# Designing a minibinder for an antirestriction protein

The site on this antirestriction protein from Betaproteobacteria poses a mixed chemical problem: greasy and aromatic side chains lie among charged groups and loop backbone. A binder has to cover nonpolar surface without leaving buried polar atoms short of partners.

Target sequence: MGEASPVPSPVHTAPGAITCSVVPGDERLKFLPRVFGRRYIQGETAVFTWMRRLCRNYKGGFWDFVDLSNGGFYLRLVRDEPLAICVSTNDYVGAMSADAASIVVSLFAINELLFDGAHELDDAYYALRDYAMQHTECREILRAID

Starting 68-residue minibinder: SVTVKSAVIKDGEAYFDYSVDGVDYSLSIPLEDGYTLKDLVKFLQRIYSKDGDYSDNYSVDVPLVEEQ

Computed backbone of the complex, before any changes:
Amino acid sequence: MGEASPVPSPVHTAPGAITCSVVPGDERLKFLPRVFGRRYIQGETAVFTWMRRLCRNYKGGFWDFVDLSNGGFYLRLVRDEPLAICVSTNDYVGAMSADAASIVVSLFAINELLFDGAHELDDAYYALRDYAMQHTECREILRAID
Amino acid sequence: SVTVKSAVIKDGEAYFDYSVDGVDYSLSIPLEDGYTLKDLVKFLQRIYSKDGDYSDNYSVDVPLVEEQ
Repeated sequence: MGEASPVPSPVHTAPGAITCSVVPGDERLKFLPRVFGRRYIQGETAVFTWMRRLCRNYKGGFWDFVDLSNGGFYLRLVRDEPLAICVSTNDYVGAMSADAASIVVSLFAINELLFDGAHELDDAYYALRDYAMQHTECREILRAID
Repeated sequence: SVTVKSAVIKDGEAYFDYSVDGVDYSLSIPLEDGYTLKDLVKFLQRIYSKDGDYSDNYSVDVPLVEEQ
């Protein structure tokens, strides 16, 4: 039994932790309406706009759509290089992986929709927050969103 | 590459036919007030473009048919 014990996620996890999966290409268009509901263009736009705000050198790129085993989700920029993230409201300045930065901007975007009345996203916000807590870069993520 | 073949608004849903790298798809998704055909084209382009989120999206003339 090679993997009989609790299975760690590809990010990093304690046993019994939250895992992630990338949505297949033929299911991409259905993802955003499923997770953001009728605000799916607003939600996608918010994610990309937050990345532009926080990372001045961001010039676009391909994003994976990621489901979490606890019911959460996020959009993940596919990029090998670390990103320089600046959050002017709390004076955070730091470098983090594209995955960590993607979690940061996804949290900001979901929170923006929550303040705009999308209360159905409350569970998704905290599910992604729980995933961020187990991330190897959780310190940087939490500092950026503080 | 994405080619949008048609977009139709019906009963608060956007129905469109499109192709990605020669593979055809048909899908309905919810549509809220304030979204335009240009927004739909940008959305499709961002989702499937290998360049991803590209700020200078173009618009495509696509018949918009509202039924009901």

Every structure and effect on binding here is a computed guess, presumably a sensible one, and none is a measurement. All mutations are in the binder, and each mutant is made from and compared with the best design so far. Only improvements carry forward.

## D53E

What happens when the acid at loop position 53 grows by one carbon?

Result: D53E improves the modelled interface greatly. Glutamate keeps the salt bridge to target R52 and the packing against F48 and Y58, but loses hydrogen bonds to target Y58 and G61. Elsewhere, binder Y25 picks up target G25 and binder I29 reaches target K30. These shifts do not clearly explain so large a gain. E53 carries forward.

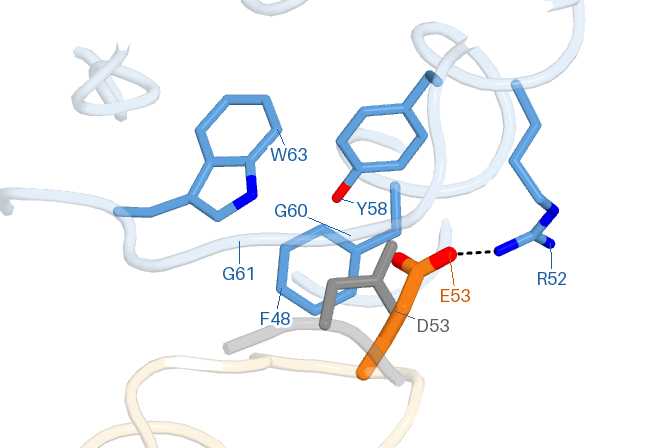
D53E beside target F48, R52 and Y58, with the old side chain gray, the new one orange and target residues blue. These views use one predicted model apiece and draw its polar contacts as dashes; the text goes by what most predictions agree on, which may be fewer bonds.

## Y25N

Can a small amide stand in for tyrosine on the binder's third strand?

Result: Y25N is predicted to destabilize the complex severely. Tyrosine rests against target G25 and D26, whereas asparagine finds no lasting partner, probably because it is too short to reach that loop.

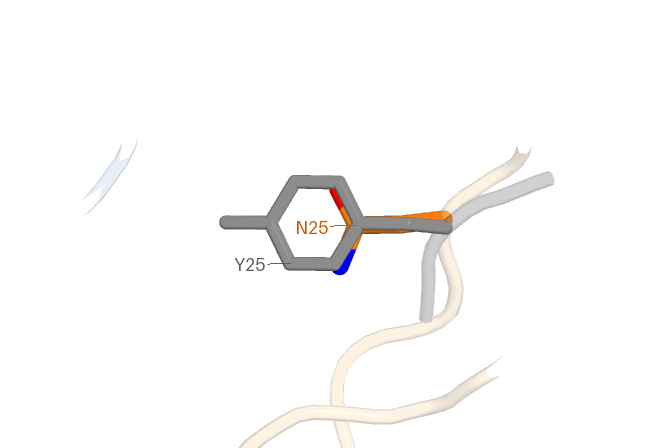
Y25N, with the old binder overlaid on the new pose and no target residue near enough to draw.

## L27W

How does tryptophan fare two residues along the same strand?

Result: With L27W, the modelled interface deteriorates sharply. Leucine touches target L29, and tryptophan adds K30 and P33. However, binder Y25 loses target G25 and D26, and binder I29 loses target L29. The bulky ring seems to gain its contacts at its neighbours' expense.

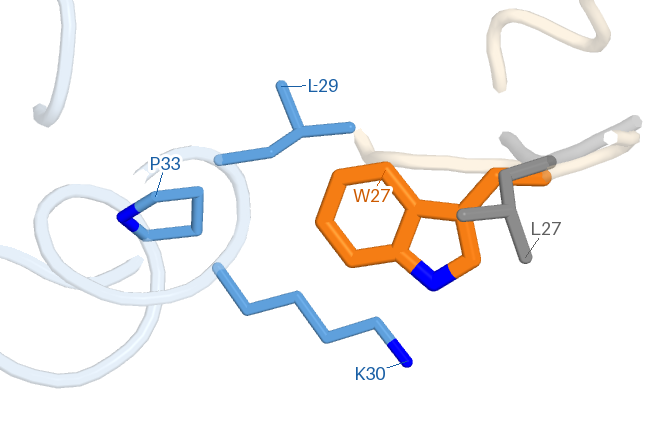
L27W near target L29, K30 and P33, with the old binder overlaid on the new pose.

## L27Q

What about polar glutamine at this position?

Result: L27Q is predicted to stabilize the complex. Glutamine still lies against target L29 and adds a hydrogen bond to the backbone of target D26, while binder E53 gains one to target Y58. A slim chain with a polar tip plausibly suits this boundary between greasy surface and backbone. Q27 joins E53 in the best design so far.

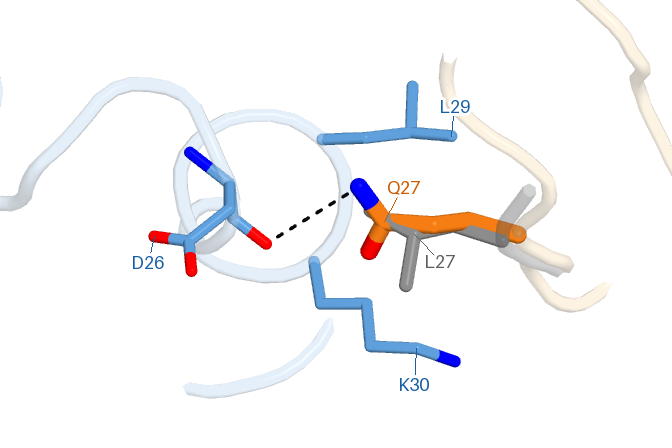
L27Q beside target D26, L29 and K30.

## L44M

Is methionine interchangeable with leucine in the binder's helix?

Result: The modelled interface deteriorates markedly with L44M. Both residues contact target L29, but binder S28 loses its backbone hydrogen bond to target K30, and binder F43 leaves target I41. Branched leucine may seat the helix better, though the local contact does not show why.

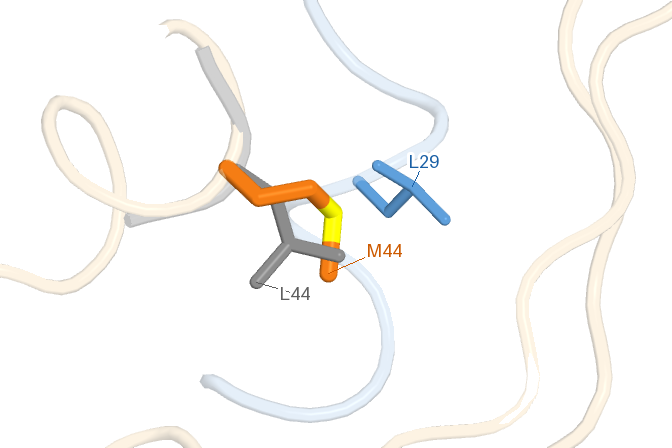
L44M next to target L29.

## I47W

What does a large aromatic ring do at helix position 47?

Result: I47W is predicted to destabilize the complex strongly. Isoleucine nestles against target R28, L29 and F65. Tryptophan keeps F65 and the backbone hydrogen bond to R28, but trades the R28 and L29 packing for target L32, E44, F48, W63 and L75. It also hydrogen-bonds to E44. Binder R46 stops packing against target E44 and F48, suggesting that the ring crowds it out.

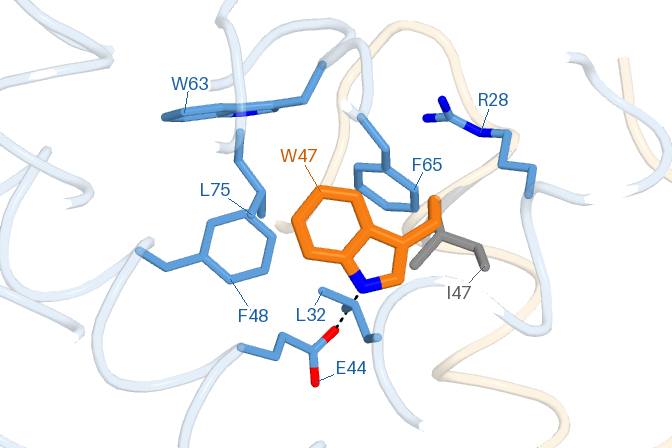
I47W among target R28, L32, E44, F48, W63, F65 and L75.

## K50P

Does a rigid proline matter in the loop after the helix?

Result: K50P leaves the modelled interface about as it was. Either residue makes a backbone-to-backbone hydrogen bond with target F62, so the side chain appears to matter little. K50 stays.

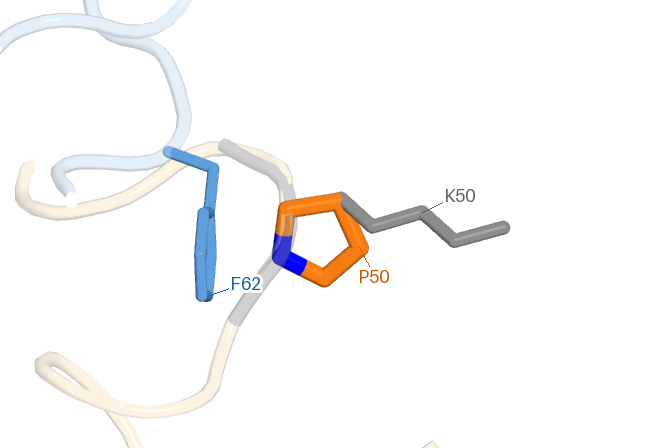
K50P beside target F62.

## Y35W

What follows from enlarging the ring at loop position 35?

Result: Predicted stability hardly moves with Y35W. Both rings cover target I41, and the larger one finds no additional partner. Y35 stays.

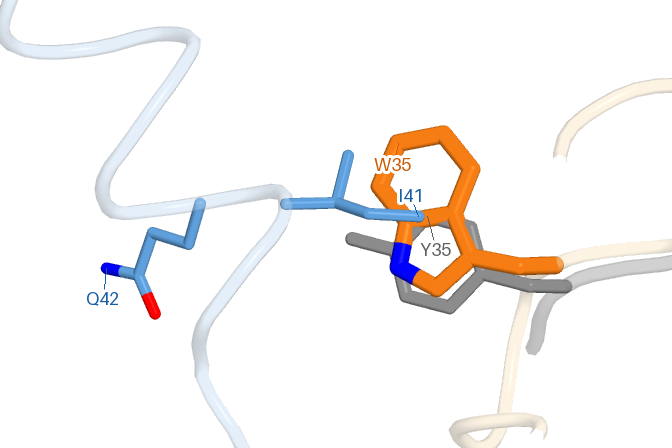
Y35W near target I41 and Q42.

## R46L and D51Y

What if a helix arginine and a loop aspartate both lose their charges?

Result: Together, R46L and D51Y are predicted to destabilize the complex. Arginine forms a salt bridge with target E44 and leans on F48, whereas leucine only grazes E44. Tyrosine at 51 loses the backbone hydrogen bond to target G61, and binder K50 loses its bond to target F62. Either mutation, or both, could be responsible.

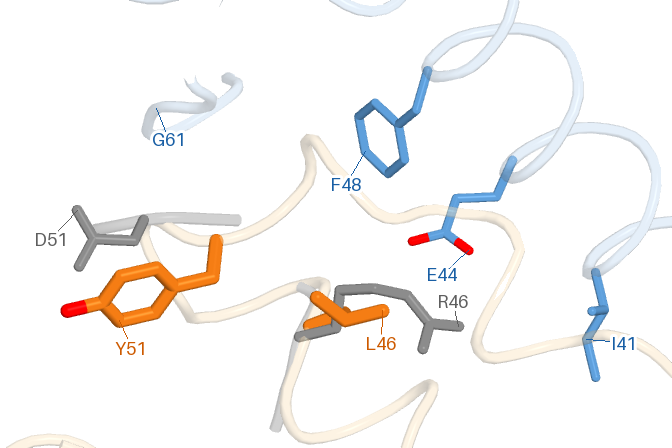
R46L and D51Y with target I41, E44, F48 and G61.

## Y54Q

Can glutamine replace the ring at loop position 54?

Result: Y54Q makes no appreciable difference to the modelled interface. Tyrosine lies along target Y58, K59 and G60, while glutamine merely brushes R52, K59 and G60. The ring's packing apparently contributes little. Y54 stays.

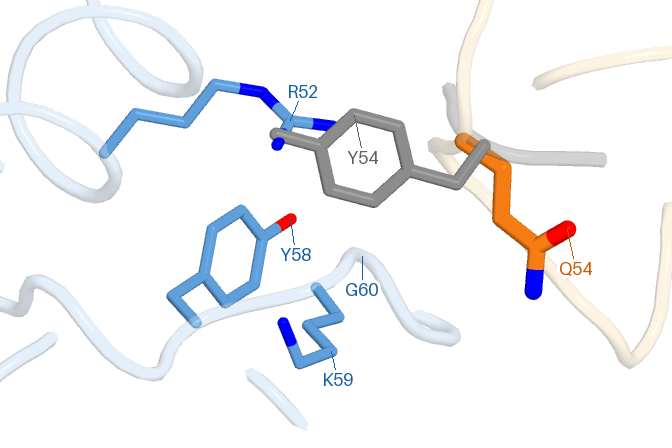
Y54Q near target R52, Y58, K59 and G60.

## F16N and L44W

How does a polar residue on the second strand combine with a larger one in the helix?

Result: F16N with L44W is predicted to destabilize the complex greatly, and the binder can no longer be placed reliably. Beforehand, binder L44 presses on target L29, which binder F16 only skims. Losing phenylalanine might weaken the binder's core, and tryptophan might not fit, but the effects cannot be separated.

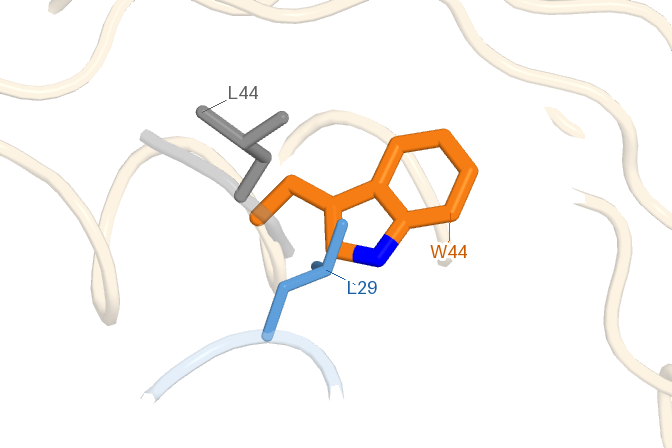
L44W beside target L29.

## E53S

What happens when position 53 shrinks to an uncharged serine?

Result: The modelled interface holds roughly steady with E53S. Serine gives up the salt bridge to target R52 and the contacts with F48 and Y58, and nearby backbone bonds to target G61 and F62 also go. The contacts do not explain why this costs so little. E53 stays.

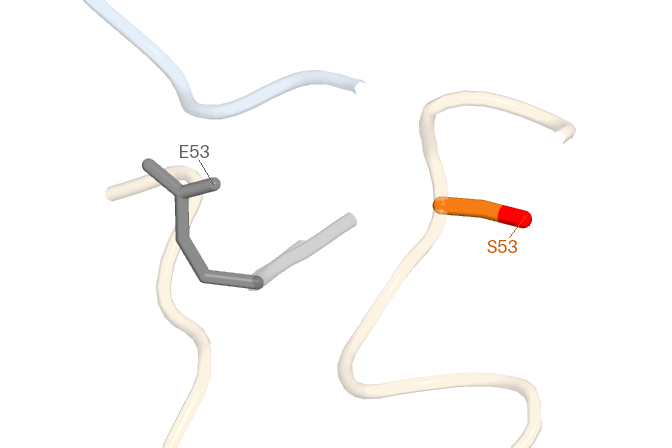
E53S, with the old binder overlaid on the new pose and no target residue near enough to draw.

## Y48D

How does an acid fare at helix position 48, close to target R28?

Result: Y48D makes the modelled interface deteriorate drastically. Tyrosine lies against target R28 and hydrogen-bonds to the backbone of G25. The mutant's placement is too uncertain to read contacts from, but aspartate presumably lacks the reach to do both jobs.

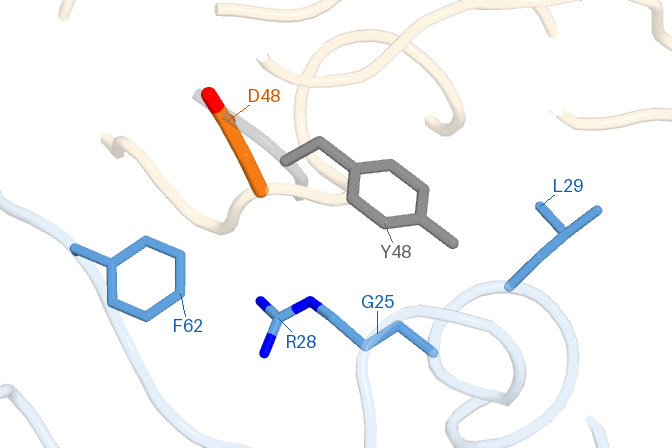
Y48D with target G25, R28, L29 and F62.

## E32Q

What does swapping an acid for its amide do at loop position 32?

Result: E32Q leaves predicted stability essentially unchanged. Glutamate contacts target R38 and Y40. Glutamine lies against target R39, Y40 and I41 and hydrogen-bonds to the backbone of R38 and I41. Losing the charge, or binder F43's contact with target L29, may offset those gains. E32 stays.

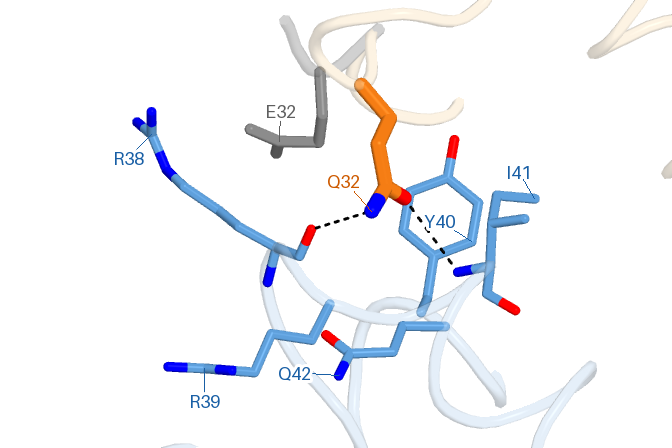
E32Q beside target R38, R39, Y40 and I41.

## Y48I

Can a branched nonpolar side chain serve at position 48?

Result: Y48I is predicted to destabilize the complex substantially. Isoleucine makes no consistent target contact, losing both the G25 hydrogen bond and the R28 packing, and binder Y18, Y25 and I29 shed contacts too. Taken with Y48D, this suggests that tyrosine's length, ring and hydroxyl suit the spot.

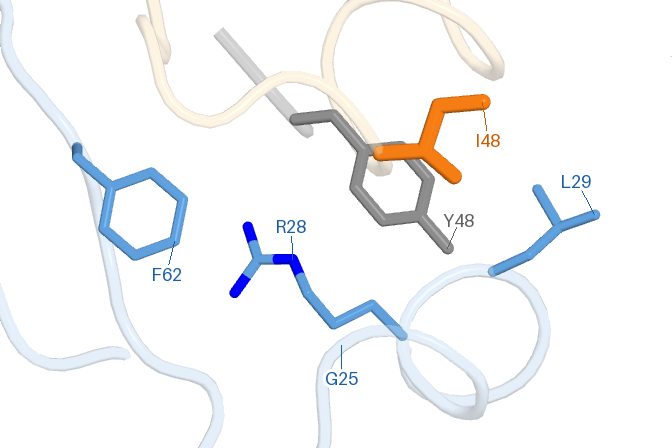
Y48I with target G25, R28, L29 and F62.

## E32Q and E53D

What happens when glutamine at 32 accompanies a return to aspartate at 53?

Result: With E32Q and E53D, the modelled interface improves. Binder Q32 lies along target R38 through I41, hydrogen-bonding to the backbone of Y40 and I41. Binder D53 keeps glutamate's contacts with target F48, R52 and Y58 and adds a backbone hydrogen bond to R52. Since E32Q alone is neutral and aspartate trails glutamate in the starting design, the benefit seems to depend on context. Both mutations are kept.

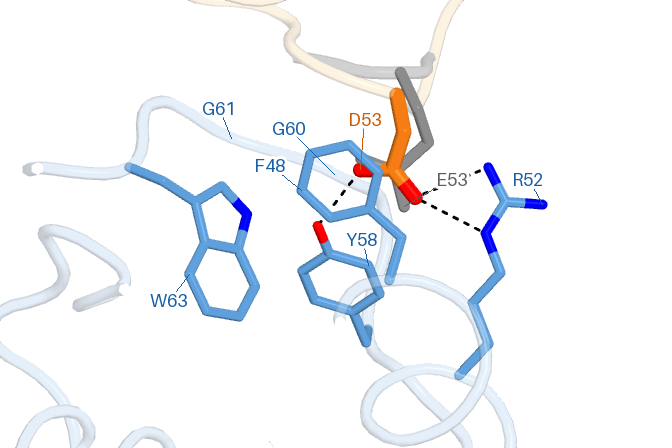
E53D beside target F48, R52 and Y58.

## The final design and what the target wants

This last mutant is the best overall: SVTVKSAVIKDGEAYFDYSVDGVDYSQSIPLQDGYTLKDLVKFLQRIYSKDGDYSDNYSVDVPLVEEQ

It differs from the start only by L27Q and E32Q, yet its modelled interface is greatly improved and confidently predicted.

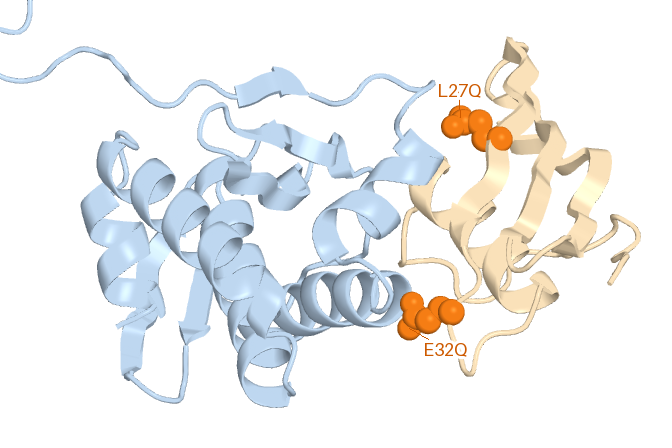
The final complex, with the target pale blue, the binder pale orange and side chains that differ from the start as orange spheres.

The predictions favor a close fit around target G25 to L29: tyrosines at binder positions 25 and 48, branched aliphatic residues at 44 and 47, and a slender hydrogen-bond donor such as glutamine at 27. Binder I29, P30 and F43 cover the adjoining surface at target L32, P33 and Y40, though no mutant tests them.

Further out, they favor glutamine at 32 paired with aspartate at 53. Keeping binder R46 opposite target E44 and binder D51 beside target G61 also looks prudent, although those two are only changed together. Positions 35, 50 and 54 tolerate the replacements tried, and 53 tolerates serine.

The predictions argue against shortening the tyrosines at 25 or 48, using methionine at 44, or placing tryptophan at 27 or 47, where touching more of the target appears to disturb the packing already there.